Side-chain changes in an antibody Fv directed at a bacterial IrrE N-terminal-like domain-containing protein

The target sequence is: MDQKYLLQAFEDLVQKLSIDLRYEKGDFSGGLCQMPNKTVLIINSKLPLEQKIRLIARELSHLKLNHIYIRPALRELIAEANRGN

The starting heavy and light variable domains are: VH: QVQLVESGGGVVQPGRSLRLSCAASGFPIKDYYMHWVRQAPGKGLEWVAVITKYLGSTYYTDSVKGRFTISRDNSKNTLYLQMNTLRAEDTAVYYCARDLFTVGEESYSYMDVWGKGTTVTVSS VL: DIQMTQSPSSLSASVGDRVTITCRASQSIGTNLNWYQQKPGKAPKLLIYAASSLASGVPSRFSGSGSGTDFTLTISSLQPEDFATYYCQQSKRYPLTFGGGTKVEIK

Modelled complex:
């Protein structure tokens, strides 16, 4: 499966979850951030494509997603992120 | 028919290198998690390494980190294990295995197809 | 790392006996526990996945139970072809780990 397609699918999922996705430059990889009125996912825009995908999968793996439809490939990536630490 | 066949084992001296191959037939290895598992003579099974399906992430048991590299060539449908700086304790039968990682209400991972094994002997 | 402690390391039994093998994880693995059978000179064969689900083609005399840290493989009526070594394996986290094995021998 094309990694560009996977990243787009994850970005769509993040939006569906009402998480504000932001790409920023800096000396960090990224992560979920809880704010008073919203949840934000910040991603270093300079990360390689695969590292962006891995970061999103890892951050989503901490959420309870059992009751929503998620494309099978994305569920596999989220589940794998839990095994790798 | 679904099959895995390992090759490349042999007798080598400590400090040398060896590359194992695992040829898959009946399924494309790009669609599965692929593992190496070894078994020292008279001993139990020890997991060695995995390469993941979508991103090709690799994970290793501690005793081989920095010395072994798992890889695959999807066009040849072949899994590899590059073993550098071999030690006597690396002596084992090496199996490749297909991981059927399924996702539903809960995710499950298990090795449903195994190769026949290839023997690596590291001795002076 | 998650250590898997399997017992007994060996046992002797007769055809028709009920055989019970246990496996304990050093931390909770939910139901991420598999059982494999290995006969001398052969590759391992999957018996049970997800703690209790039978793999395709595995006879119903095999059953698995448990969750969390304590797991059991049961053979309800031992058959001649069941004399083998049995391994549990956790699939919760890397590195994946096996139990030490249980050799089932004919009495």
């Amino acid at each position: 499966m094309d990694q560009k397609y996977l990243l787009q699918a994850f970005e769509d999922l993040v939006q569906k979850l009402s998480i504000d996705l932001r790409y920023e430059k800096g000396d960090f990889s990224g992560g979920l951030c809880q704010m008073p009125n919203k949840t934000v996912l910040i991603i270093n825009s300079k990360l390689p494509l695969e590292q962006k995908i891995r970061l999103i999968a890892r951050e989503l793996s901490h959420l309870k997603l059992n009751h929503i439809y998620i494309r099978p490939a994305l569920r596999e990536l989220i589940a794998e992120a839990n095994r790798g630490n | 028919q679904v099959q895995l066949v390992e090759s490349g084992g042999g007798v080598v001296q400590p400090g040398r290198s060896l590359r194992l191959s695992c040829a898959a037939s009946g399924f494309p290895i790009k669609d599965y998690y692929m593992h190496w598992v070894r078994q020292a003579p008279g001993k139990g099974l020890e997991w060695v390494a995995v390469i993941t399906k979508y991103l090709g992430s690799t994970y290793y048991t501690d005793s081989v980190k920095g010395r072994f590299t798992i890889s695959r060539d999807n066009s040849k449908n072949t899994l590899y294990l590059q073993m550098n700086t071999l030690r006597a304790e690396d002596t084992a039968v090496y199996y490749c295995a297909r991981d059927l990682f399924t996702v539903g209400e809960e995710s499950y991972s298990y090795m449903d197809v195994w190769g026949k094994g290839t023997t690596v002997t590291v001795s002076s | 790392d998650i250590q898997m402690t399997q017992s007994p390391s060996s046992l002797s039994a007769s055809v028709g006996d009920r055989v019970t093998i246990t496996c304990r994880a050093s931390q909770s693995i939910g139901t991420n526990l598999n059982w494999y059978q290995q006969k001398p000179g052969k590759a391992p064969k999957l018996l049970i996945y997800a703690a209790s689900s039978l793999a395709s083609g595995v006879p119903s005399r095999f059953s698995g139970s448990g969750s969390g840290t304590d797991f059991t493989l049961t053979i309800s009526s031992l058959q001649p072809e069941d004399f083998a070594t049995y391994y549990c394996q956790q699939s919760k986290r890397y590195p994946l780990t096996f139990g030490g094995g249980t050799k089932v021998e004919i009495k």

The site is mostly helical. Its main stretch runs from target P72 to G84 and includes the charged residues R75, E76, E80 and R83, while target L6, A73, L77 and I53 offer a nonpolar surface. At the start, heavy-chain CDR-H2 covers that surface, CDR-H3 lies along the main stretch, and light-chain CDR-L3 meets its end. Residues are numbered sequentially along each chain, not by an antibody convention. Every structure and binding outcome here comes from computation rather than experiment.

We begin with heavy-chain Y54H, in CDR-H2. Its predicted annotation is affinity-neutral. The tyrosine rests against target L6, A73, E76 and L77. The smaller histidine no longer reaches L6, but keeps the others and forms a hydrogen bond to E76. A nonpolar contact seems to be traded evenly for a polar one, and the starting design stays in place.

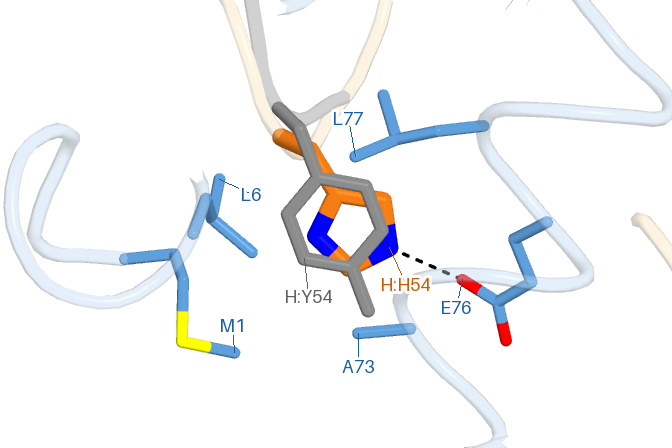
Heavy-chain Y54H beside target L6, A73, E76 and L77, with the old side chain gray, the new one orange and target residues blue. Throughout, dashed lines are the polar contacts of just the one model drawn; the text follows the consensus of the predictions, so the two can differ.

Next is light-chain T31G, in CDR-L1. The short version: likely no change in predicted binding. Neither threonine nor glycine makes lasting contact with the target, so removing the side chain has little to disturb. The change is not kept.

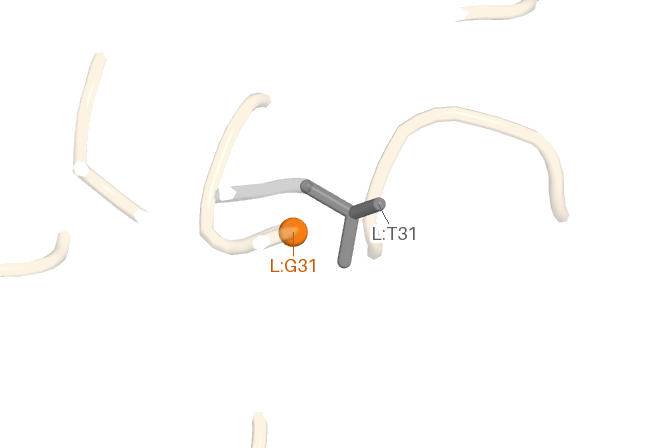
Light-chain T31G, with no target residue near enough to be drawn.

The next variant combines heavy-chain Y54L with light-chain S91E, in CDR-L3. For binding to the target, the pair is predicted to be beneficial. Leucine gives up target L6 but still lies against A73, E76 and L77. Glutamate keeps the backbone hydrogen bond that serine made to target R83 and adds a salt bridge, placing a negative charge against the arginine's positive one. Nearby, heavy-chain Y33 shifts from target E80 to E76, and heavy-chain S57 gains a hydrogen bond to E80. The salt bridge is an appealing explanation, but this variant cannot divide the credit. Both changes enter the best design so far.

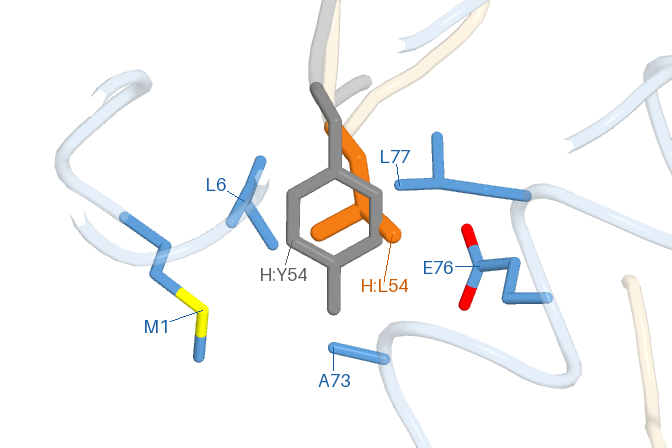
Heavy-chain Y54L among target M1, L6, A73, E76 and L77.

Should light-chain N32G be made, in CDR-L1, recognition of the target is expected to deteriorate. The asparagine only grazes target R83, and glycine loses even that. Heavy-chain Y33 also moves back from target E76 to E80, and heavy-chain S107 loses its backbone hydrogen bond to R83, although S109 gains a bond there. The asparagine may help organize the loops around R83, and it stays.

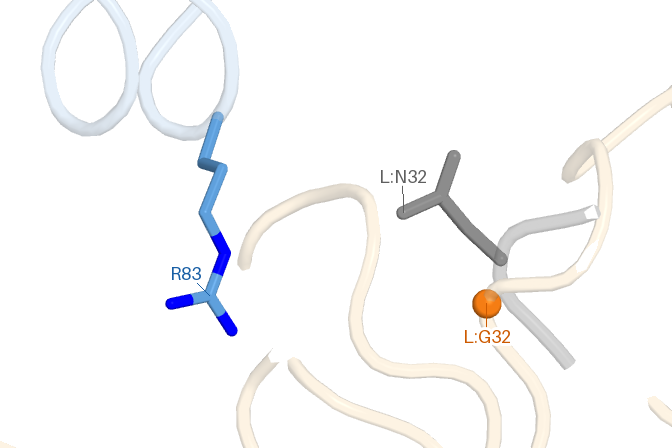
Light-chain N32G near target R83.

Heavy-chain K53R, in CDR-H2, receives the predicted annotation affinity-enhancing. Lysine and arginine both lie against target E76 and form a salt bridge with it, and the only other difference is that light-chain R93 no longer presses against target N82. The contacts therefore do not explain the gain, though arginine's broad, flat guanidinium group may pair better with the carboxylate. R53 is carried forward.

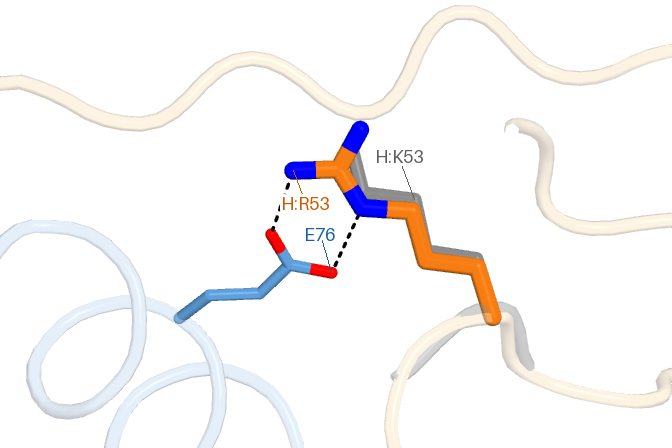
Heavy-chain K53R with target E76.

The short version for light-chain E91G: likely worse binding, by prediction. Glycine preserves the backbone hydrogen bond to target R83 but cannot form the salt bridge. Heavy-chain S107 also loses its hydrogen bonds to R83, and new contacts elsewhere do not make up the difference. Because position 91 changes alone here, this supports a contribution from the glutamate, although glycine's flexibility could add to the cost. E91 remains.

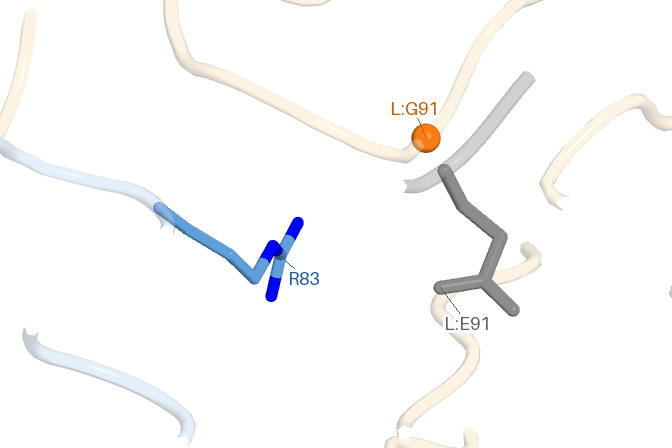
Light-chain E91G with target R83.

For binding to the target, heavy-chain S109F, in CDR-H3, is computed to be detrimental. Serine sits at the fringe of target R83, whereas phenylalanine presses against both A79 and R83. Its neighbours, however, lose ground: heavy-chain F101 leaves R83, V103 leaves E76, and S57 loses its hydrogen bond to E80. The ring probably crowds the interface, a reminder that more contact at one residue need not help the whole. Serine is retained.

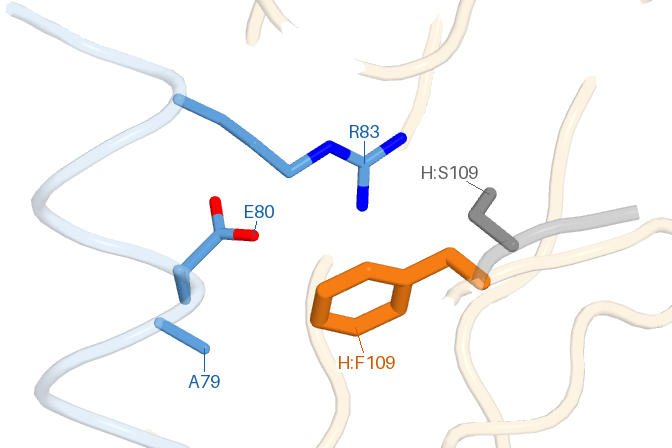
Heavy-chain S109F near target A79, E80 and R83.

Should heavy-chain Y33S be made, in CDR-H1, modelled recognition of the target will improve. The tyrosine lies against target E76 and hydrogen-bonds to it, while serine scarcely reaches it. With the ring gone, heavy-chain L55 gains contact with target Q3 and I53, and heavy-chain F101 moves from R83 to R75, though V103 loses E76 and S107 loses a backbone bond to R83. A reasonable inference is that less bulk lets the surrounding loops seat better. S33 joins the best design so far.

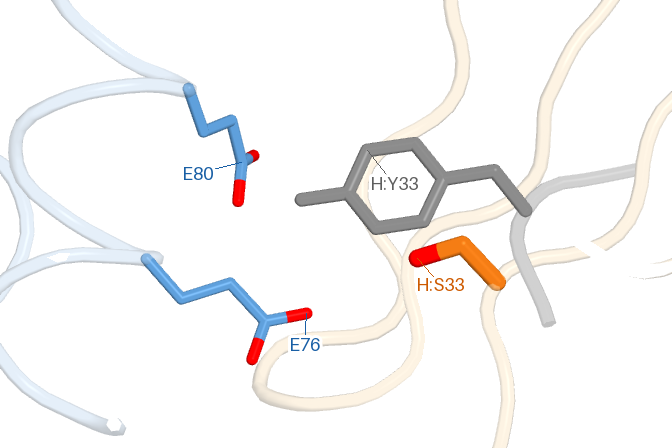
Heavy-chain Y33S near target E76 and E80.

Light-chain R93K, in CDR-L3, is annotated as affinity-neutral in the prediction. Arginine hydrogen-bonds to both the backbone and the side chain of target N82. Lysine keeps the backbone bond, loses the other, and leans against R83. Either long, positively charged hydrogen-bond donor appears to serve, and arginine stays.

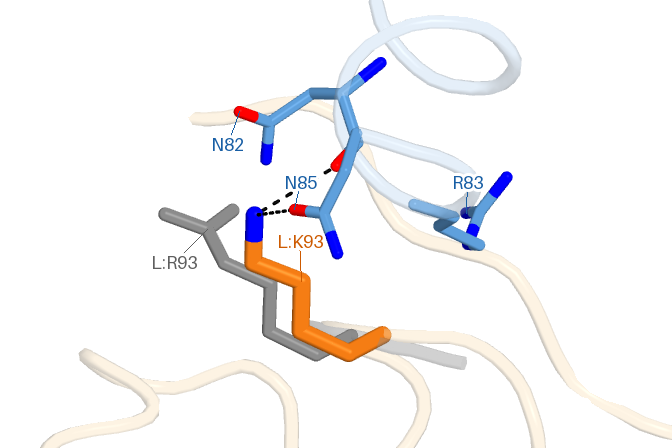
Light-chain R93K beside target N82, R83 and N85.

The short version for heavy-chain F101Y, in CDR-H3: binding is predicted to be worse. Phenylalanine lies across target R75 and E76, but tyrosine keeps only E76. The added hydroxyl finds no hydrogen-bond partner on the target and may push the ring away from R75. F101 is kept.

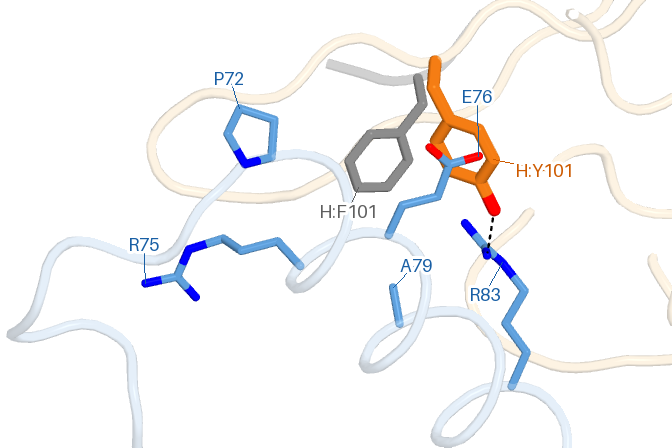
Heavy-chain F101Y among target P72, R75, E76, A79 and R83.

Now heavy-chain E105G, in CDR-H3, is paired with light-chain R93K. For binding to the target, the combination is expected to be neutral. The glutamate has only a glancing contact with target N66, and glycine has no stable contact at all. Lysine again bonds to the N82 backbone and touches R83. Since R93K is also neutral alone, E105 probably contributes little. Neither change is adopted.

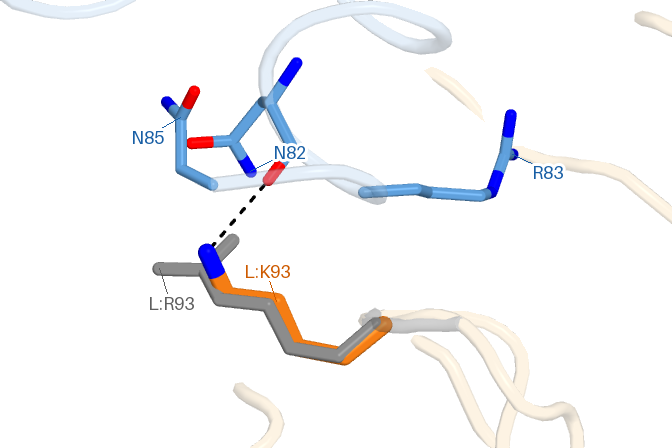
Light-chain R93K with target N82, R83 and N85.

Should heavy-chain R53Y be made, recognition of the target is predicted to deteriorate sharply. Tyrosine still touches target E76 and can hydrogen-bond to it, but the salt bridge disappears. Both lysine and arginine supply that bridge, which suggests that this position needs a positive charge and that a neutral hydrogen bond is a poor substitute. R53 stays.

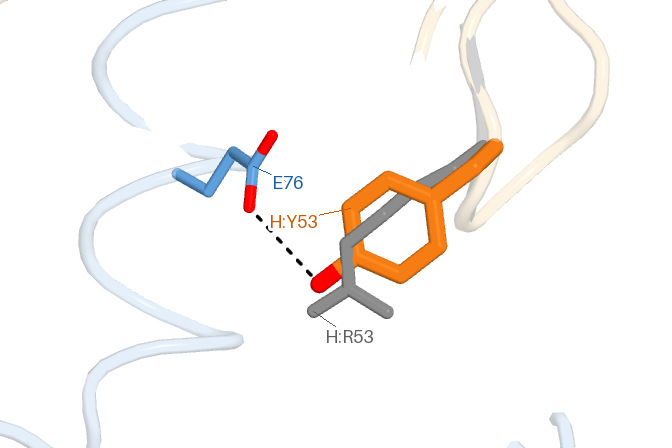
Heavy-chain R53Y with target E76.

Heavy-chain L54F together with heavy-chain S107R, in CDR-H3, carries the predicted annotation strongly affinity-reducing. Beforehand, leucine nestles against target M1, A73, E76 and L77, and serine lightly brushes R75 and A79. The variant cannot be placed reliably on the target, so its new contacts are unknown. An arginine near target R75 could be repelled, and phenylalanine could fit poorly, although tyrosine and histidine are both accommodated at 54 in earlier designs. Neither change can be singled out, and both are dropped.

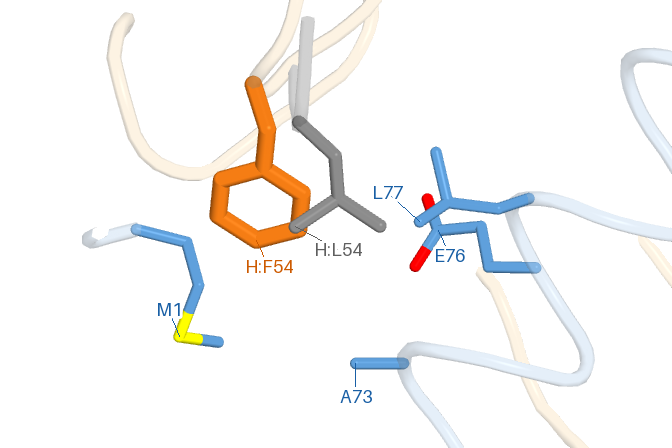
Heavy-chain L54F, laid onto the earlier design's pose, with target M1, A73, E76 and L77.

The short version for light-chain Y94D, in CDR-L3: likely much worse binding, as modelled. Tyrosine lays its ring against target R83, and the two residues share a backbone-to-backbone hydrogen bond. With aspartate, no dependable arrangement of the complex emerges. An acid near R83 might look attractive, but it removes the ring and may bring negative charge close to target E80. Y94 is retained.

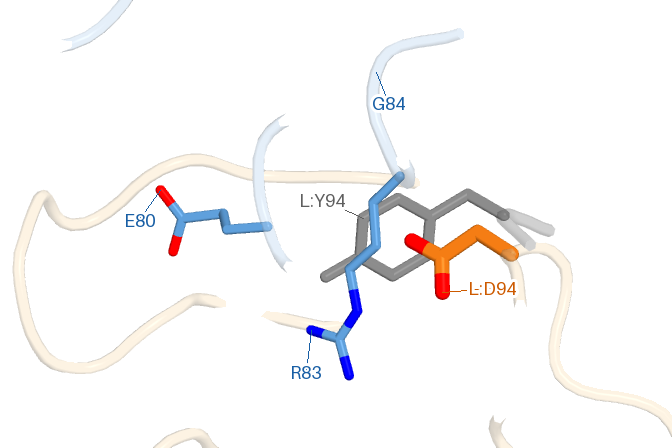
Light-chain Y94D near target E80, R83 and G84.

For binding to the target, heavy-chain L55Y, in CDR-H2, combined with light-chain Y94K is predicted to be highly detrimental. The leucine fits among target Q3, I53, R54 and L77, and the light-chain tyrosine holds R83. The variant's position on the target is too uncertain to read contacts from. Tyrosine may be too large for the leucine's niche, and lysine replaces a ring with a positive charge next to R83. Either could be responsible, and neither is carried forward.

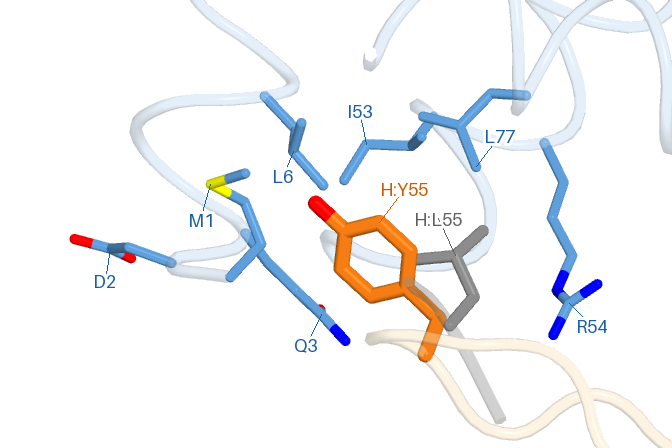
Heavy-chain L55Y, laid onto the earlier design's pose, with target Q3, L6, I53, R54 and L77.

Should light-chain Y94L be made, recognition of the target is expected to deteriorate. Leucine keeps the backbone hydrogen bond with target R83 but loses the side-chain packing, and light-chain R93 loses its bond to the N82 side chain. The cost is smaller than with aspartate, yet nonpolar character alone seems insufficient. A flat aromatic face probably suits the arginine better, and tyrosine remains.

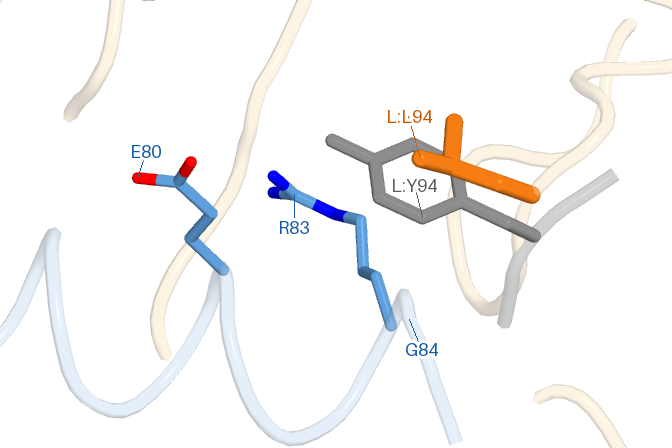
Light-chain Y94L near target E80, R83 and G84.

The predicted annotation for light-chain L96I, in CDR-L3, is affinity-neutral. Both residues make only marginal contact with target R83. Moving a branch within a nonpolar side chain of the same size appears to matter little here, and leucine stays.

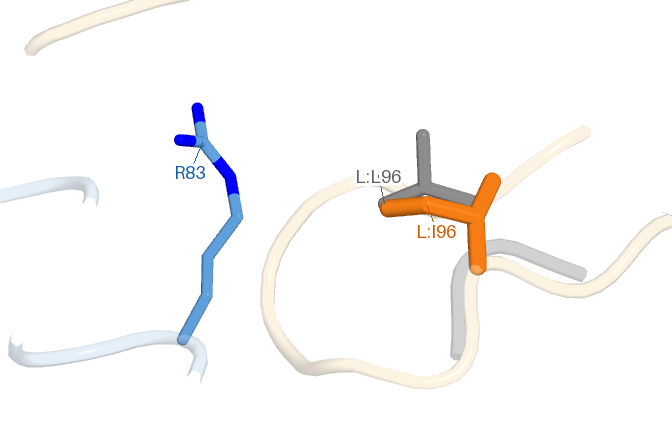
Light-chain L96I near target R83.

The short version for light-chain R93E: predicted binding is far worse. Glutamate touches target R83 but forms no salt bridge with it, and both hydrogen bonds to N82 vanish. Heavy-chain S57 and Y59 also lose their hold on target E80. Unlike arginine and lysine, a carboxylate cannot donate a hydrogen bond to a backbone carbonyl, which may explain why the swap to lysine is tolerated and this one is not. R93 is kept.

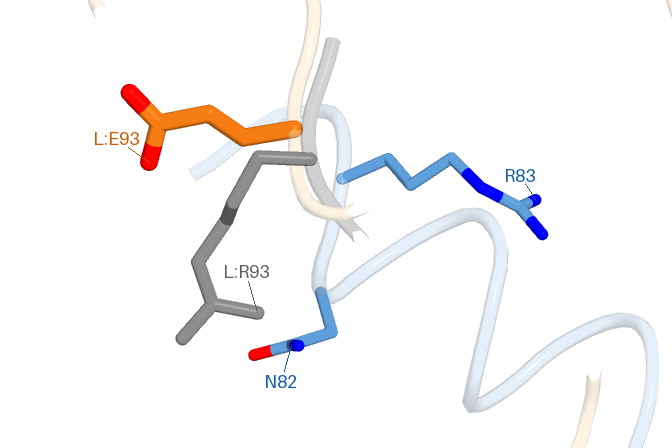
Light-chain R93E beside target N82 and R83.

The best design overall carries heavy-chain Y33S, K53R and Y54L with light-chain S91E. It is predicted to bind far better than the starting design, and its interface is modelled with confidence.

Its sequences are: VH: QVQLVESGGGVVQPGRSLRLSCAASGFPIKDYSMHWVRQAPGKGLEWVAVITRLLGSTYYTDSVKGRFTISRDNSKNTLYLQMNTLRAEDTAVYYCARDLFTVGEESYSYMDVWGKGTTVTVSS VL: DIQMTQSPSSLSASVGDRVTITCRASQSIGTNLNWYQQKPGKAPKLLIYAASSLASGVPSRFSGSGSGTDFTLTISSLQPEDFATYYCQQEKRYPLTFGGGTKVEIK

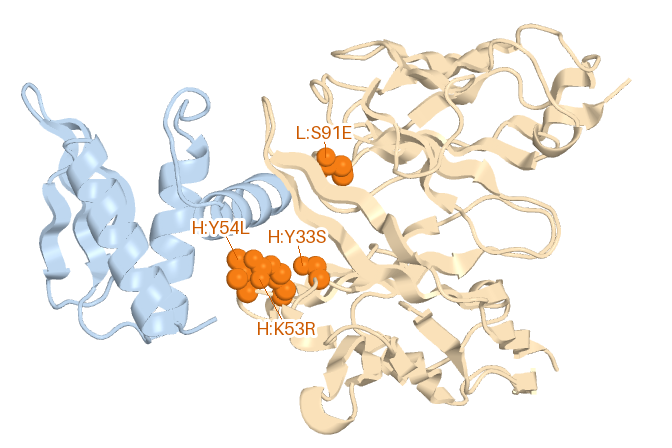
The final complex, with the target pale blue, the binder pale orange and the side chains that differ from the start shown as orange spheres.

For this target, the predictions favor opposite charges at two points: a positive side chain at heavy-chain 53, preferably arginine, for target E76, and glutamate at light-chain 91 for target R83. Around the end of the helix they favor a long, positive donor at light-chain 93 for N82, tyrosine at light-chain 94 against R83, and keeping light-chain N32. Heavy-chain F101 covers R75 and E76, while heavy-chain S57 and Y59 hydrogen-bond to E80. Leucines at heavy-chain 54 and 55 cover the surface around A73, L77 and I53, although neither is shown on its own to be the best choice.

The predictions also favor small residues at heavy-chain 33 and 109, where rings seem to crowd their neighbours. They argue against losing the charge at heavy-chain 53 or light-chain 91, adding a hydroxyl at heavy-chain 101, replacing the ring at light-chain 94, or putting an acid at light-chain 93 or 94. Closeness to an arginine does not by itself make an acid useful, since the side chain must form the pair without giving up something more valuable.